Student: The target is a bacterial type-4 uracil-DNA glycosylase: MDSKTVKLNEIAKEIERCDVCKKDKSGKAVPGEGNPDAEIVFVGEAPGRQEAKIGRPFVGRSGKFLRSLIREIGLVEEEVFITSPVKYLPDRGTPTSKDIAHGKIHLEKQLEIIDPKIIVLLGSVAAQGVLEEKIPIKKNHGNNIKKDRKLYFITFHPSAAIRFPPLKKLIMEDFEKLKSIL

The starting minibinder is: MPDETDEILDAIEENLGSAERIVEKWMERQGLDLDSEAQMLAGWDYLASRLPDDYDFDALEAAMLAE

Tutor: Every structure and effect here is predicted, and none comes from a measurement.

Student: What does M1I/R21E do to the binder?

Tutor: It is predicted to weaken binding. In the starting design, our baseline, loop residue M1 rests on target F164 and P165, while R21 in helix 1 lies against target R92 and hydrogen-bonds to the backbone of target D91. The mutant has no reliable pose, so neither mutation can be singled out.

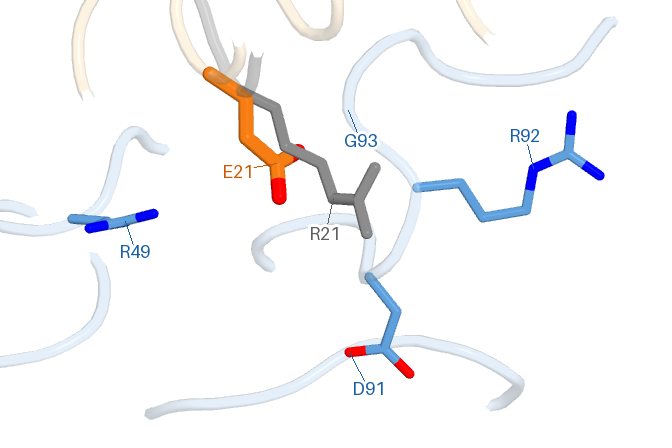
R21E near target R49, D91, R92 and G93, with the old side chain gray, the new one orange and target residues blue. Throughout, dashed lines are the polar contacts of just the one model drawn; the discussion ignores those that don't recur across predictions.

Student: How about I12L/E14D/R21A, all in helix 1?

Tutor: This mutant comes out behind the baseline in the prediction. Originally I12 sits against target F164, and E14 only grazes target T94 and S124. Alanine cannot make R21's side-chain hydrogen bond, which may matter, but the new binding geometry is uncertain.

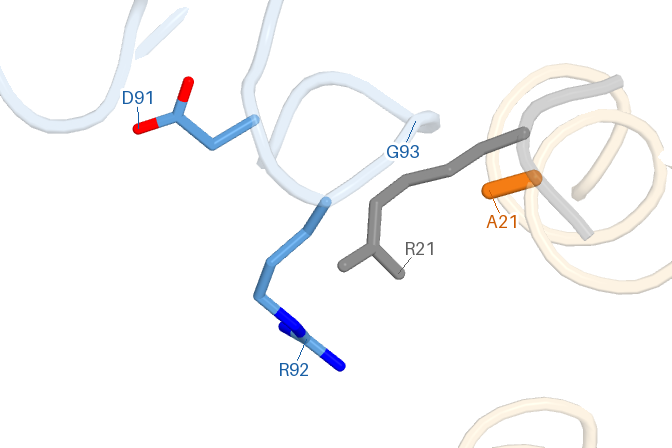
R21A beside target D91, R92 and G93.

Student: And E20L/E24L?

Tutor: The pair is expected to reduce affinity. On helix 1, E20 hydrogen-bonds to target S159 and E24 forms a salt bridge with target R49. Leucine can do neither, so it probably suits this polar patch poorly, although the mutant cannot be placed with confidence.

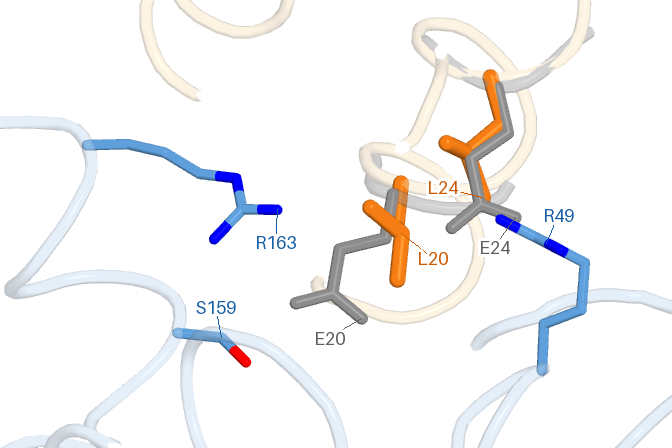
E20L/E24L laid onto the baseline pose, with target R49, S159 and R163.

Student: What happens with Q39E/L41M/L65E?

Tutor: It is predicted to bind more weakly. L41 in helix 2 leans on target R163, whereas Q39 in that helix and L65 in helix 3 have no stable target contact. Without a dependable pose, the cause stays open.

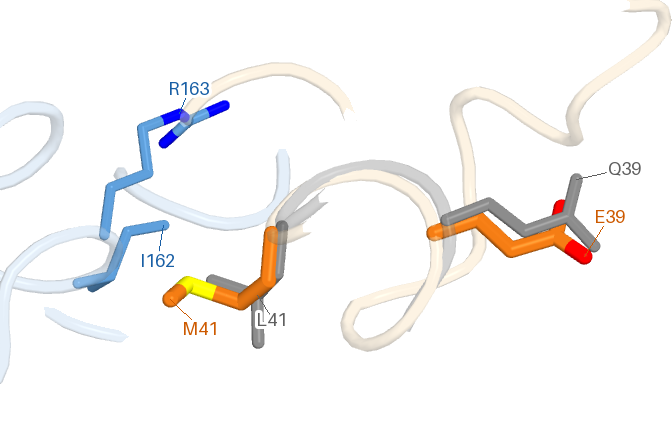
L41M and Q39E overlaid on the baseline pose, with target I162 and R163.

Student: What about S18D/Q39E?

Tutor: This mutant is predicted to bind much more tightly and becomes the baseline. S18 in helix 1 hydrogen-bonds to target T94 and the backbone of target R92. Aspartate keeps the bond from its own backbone to T94 and trades the others for a salt bridge with R92. Elsewhere, binder D10 gains a hydrogen bond to the backbone of target K138, and binder E13 settles against target G123 and S124, while binder L16 loses target S159 and binder R21 its bond to target D91. Position 39 still has no lasting contact, so the new charge pair is the likelier cause, though S18D is not tested alone.

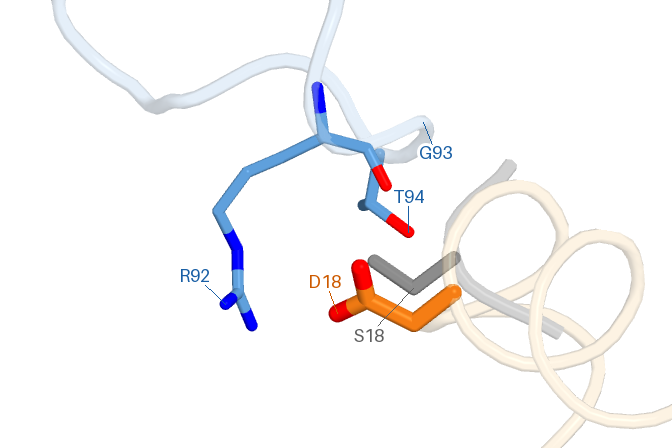
S18D with target R92, G93 and T94.

Student: How does G43A/D54P/Y55P fare?

Tutor: It is predicted to improve binding, and all three mutations carry forward. None of these positions steadily touches the target before or after, so contacts do not explain the gain. Alanine may stabilize helix 2, and the prolines may stiffen their loop.

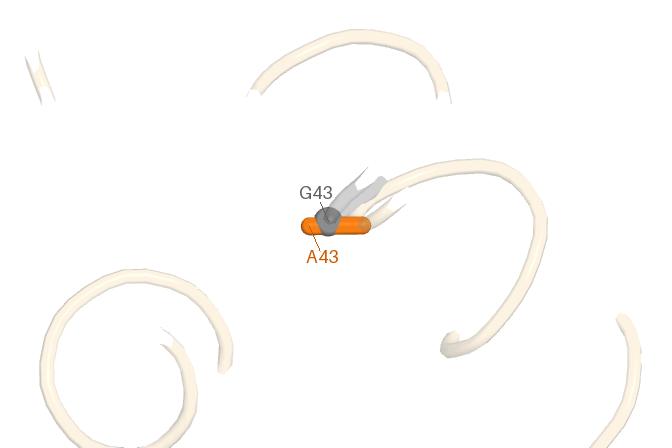
G43A, with no target residue close enough to be drawn.

Student: What is the effect of L9A/E13Q?

Tutor: It is expected to reduce affinity sharply. In helix 1, A9 still meets target F164 and L167, but has less hydrophobic surface to offer than leucine. E13 hydrogen-bonds to the side chain and backbone of target S124 and touches target G123 and I137; glutamine leaves these for target F156 and A160. Binder D10 also loses its bond to target K138, and binder E20 its salt bridge to target R163. New bonds elsewhere, including binder E14 to target S124, apparently do not compensate.

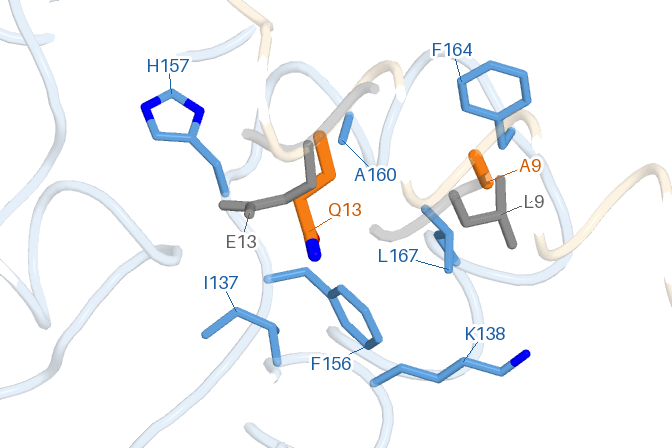
L9A/E13Q among target I137, K138, F156, A160, F164 and L167.

Student: And L9F/R21E?

Tutor: That comes out far behind in the prediction. F9 keeps target F164 and L167 and adds target K138 and F156, while E21 loses arginine's hydrogen bond to the backbone of target R92 and hardly reaches that loop. The ring may fit awkwardly, or the glutamate may be unwelcome near target D91. Extra contacts need not mean a better design.

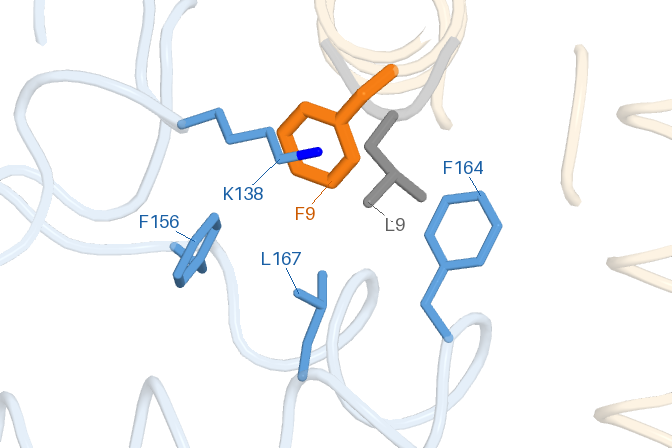
L9F with target K138, F156, F164 and L167.

Student: What does D6L/E13M do?

Tutor: It is predicted to impair binding. L6 in helix 1 still touches target K138 but cannot form aspartate's salt bridge. M13 gives up the bonds to target S124 and moves to target F156, A160 and L167, and binder D10 again loses its hydrogen bond. Nonpolar contact seems a poor substitute for these polar links.

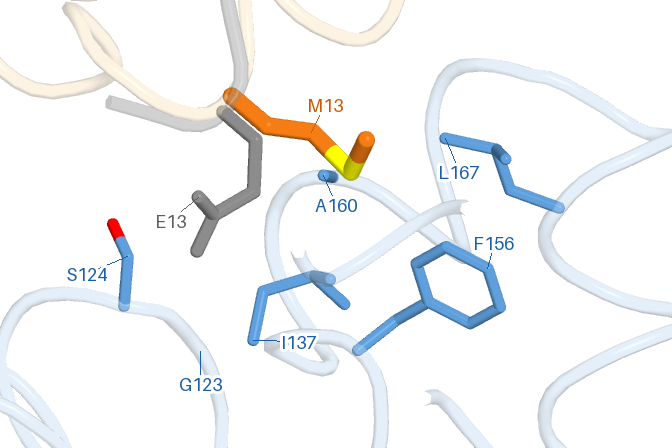
E13M amid target G123, S124, I137, F156, A160 and L167.

Student: How about L9M/E13K?

Tutor: This mutant is predicted to bind far more weakly, and no trustworthy pose emerges. Lysine reverses the charge at position 13 and cannot accept hydrogen bonds from target S124, a plausible cost. Methionine might also disturb the fit that L9 has with target F164 and L167.

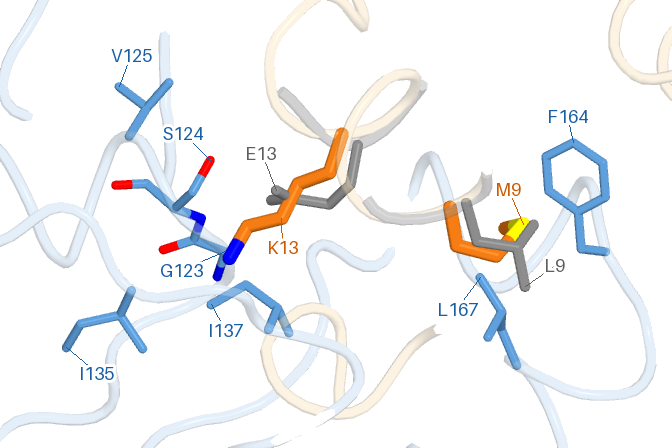
L9M/E13K laid onto the baseline pose, near target G123, S124, I137, F164 and L167.

Student: What happens with N15Q/G17E?

Tutor: It is predicted to weaken binding greatly. Both original helix 1 residues hydrogen-bond to target T94 through their backbones. Such a close approach may leave little room for a side chain at position 17, but the mutant's placement is too uncertain to confirm that.

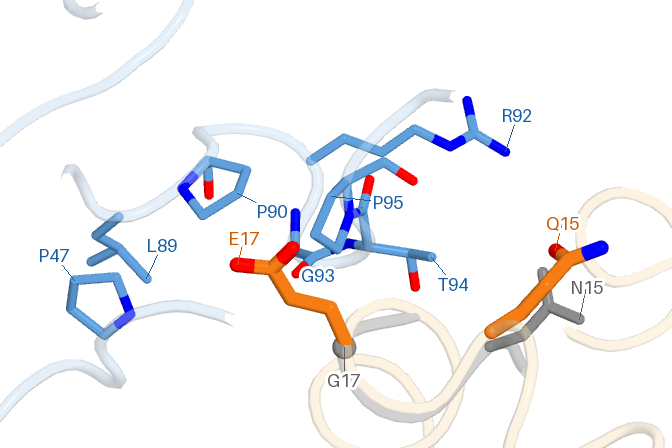
N15Q/G17E overlaid on the baseline pose, near target P47, R92, G93, T94 and P95.

Student: And E13Q/E24Q?

Tutor: It comes out behind in the prediction. Q13 again abandons target S124, now for target F156, A160 and L167, and binder D10 loses its bond. Q24 touches and hydrogen-bonds to target R49, but the salt bridge is gone. Since glutamine is about the size of glutamate, charge probably matters at one or both positions.

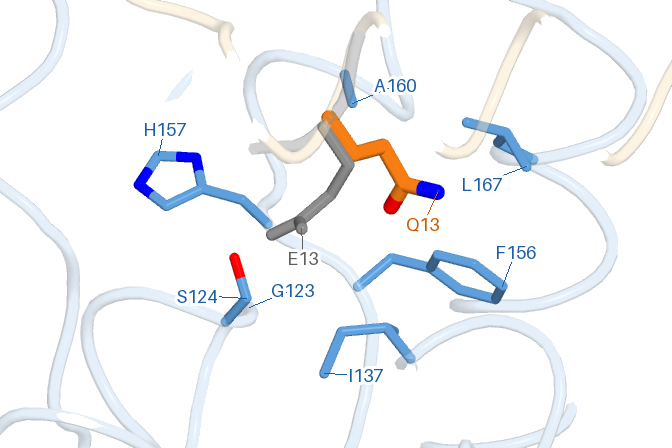
E13Q with target G123, S124, I137, F156, A160 and L167.

Student: What about D10W/L16Y/G17N?

Tutor: These helix 1 mutations are expected to reduce affinity substantially. W10 exchanges the bond to the backbone of target K138 for packing against that residue and target F156, L167 and L170. Y16 keeps target H157 and A160, and both Y16 and N17 hydrogen-bond to target E45. However, position 17 loses its backbone bond to target T94, and binder D6 its salt bridge to K138. The added bulk may push the helix off its anchors.

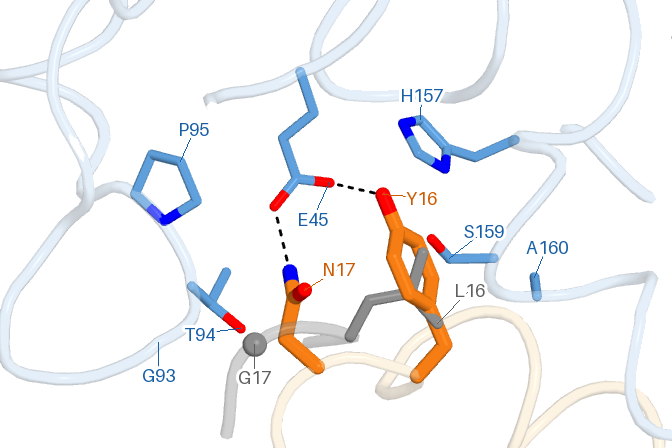
L16Y/G17N beside target E45, G93, T94, H157, S159 and A160.

Student: How does L16F/D45N fare?

Tutor: It is predicted to impair binding severely. L16 lies against target H157 and A160; phenylalanine keeps A160 but swaps H157 for target S159 and R163. Binder E13 also loses packing against target S124. Position 45 in helix 2 only brushes target F164 either way, so I suspect the ring's bulk, though D45N may contribute.

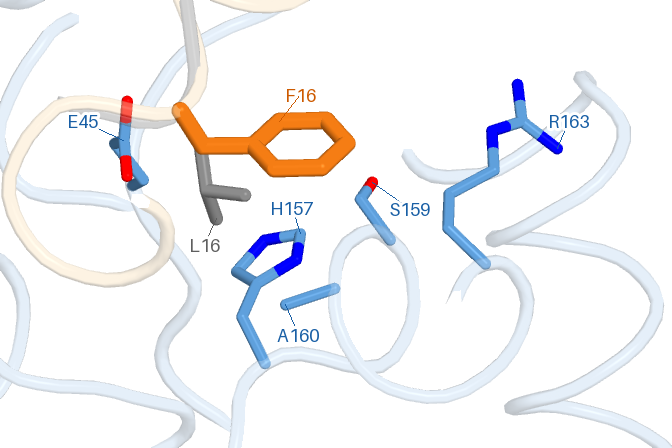
L16F with target E45, H157, S159, A160 and R163.

Student: What is the effect of E4Y/Q30R?

Tutor: It is predicted to strengthen binding, making this mutant the baseline. Loop residue E4 has no stable target contact, whereas tyrosine lies against target F164 and P166, whose rings suit an aromatic partner. Position 30 in helix 1 makes no lasting contact in either form. The tyrosine is the likelier contributor, but the two are not separated.

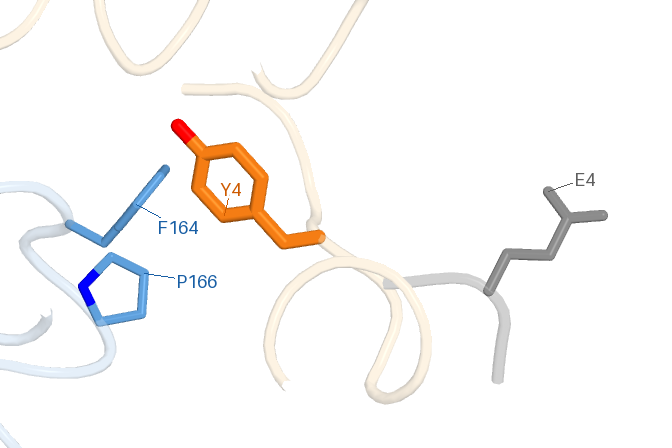
E4Y with target F164 and P166, the old binder laid onto the new pose.

Student: And D6M/L9I?

Tutor: In the prediction, it comes out far behind. M6 touches target K138 without the salt bridge. I9 retains target L167 but loses target K138 and F164, and binder E13 loses target I137. Both the missing charge and isoleucine's different branching could be responsible.

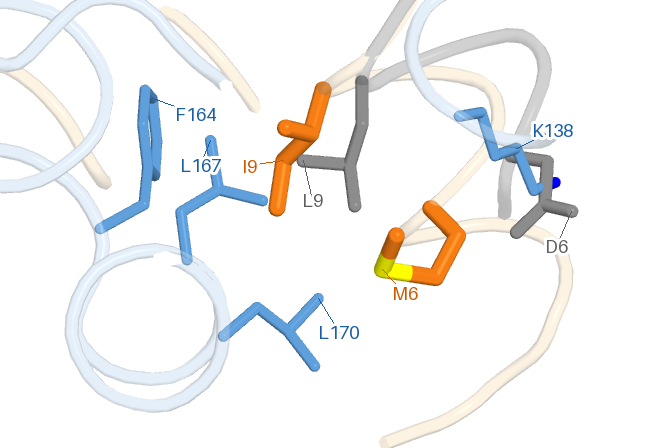
D6M/L9I near target K138, F164, L167 and L170.

Student: Which design is best overall?

Tutor: The one carrying E4Y/S18D/Q30R/Q39E/G43A/D54P/Y55P. It is predicted to bind much more tightly than the start, with a confidently modelled interface.

Its sequence is: MPDYTDEILDAIEENLGDAERIVEKWMERRGLDLDSEAEMLAAWDYLASRLPDPPDFDALEAAMLAE

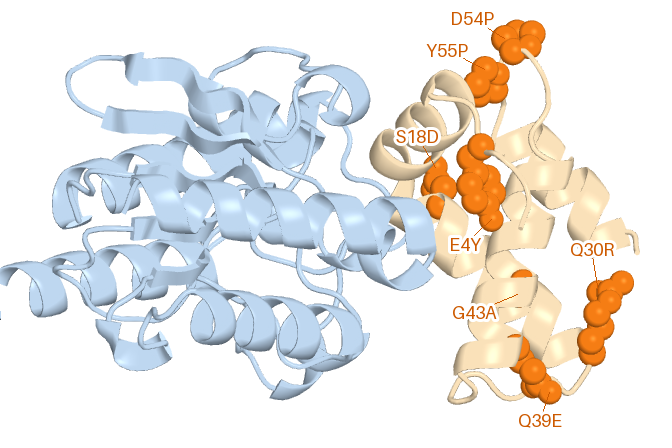
The final complex, with the target pale blue, the binder pale orange and side chains that differ from the start as orange spheres.

Student: So what does this target want from a binder?

Tutor: The predictions favor acidic side chains facing the target's basic ones: binder D6 with target K138, and likewise E20 with R163, E24 with R49, D35 with R61 and D58 with R92. They also favor carboxylates as hydrogen-bond acceptors, with binder E13 at target S124 and binder D10 at the backbone of target K138.

Binder N15, G17 and D18 hold target T94 through their backbones, and binder R21 bonds to the backbone of target R92. Aspartate at 18 accompanies the largest predicted gain, though its salt bridge is absent from the final model.

Around target F164, the predictions favor nonpolar and aromatic groups, supplied by binder Y4, L9, I12, W44 and A48. Nearby, binder L16 covers target H157 and A160, and binder M40 and L41 rest on target R163. Away from the interface, alanine at 43 and prolines at 54 and 55 are favored as a set.

They disfavor removing the binder's charges at 6, 13, 20, 21 and 24, replacing leucine at 9, putting aromatic rings at 10 or 16, and giving G17 a side chain. Because every mutant combines mutations, each of these single-position preferences remains an inference.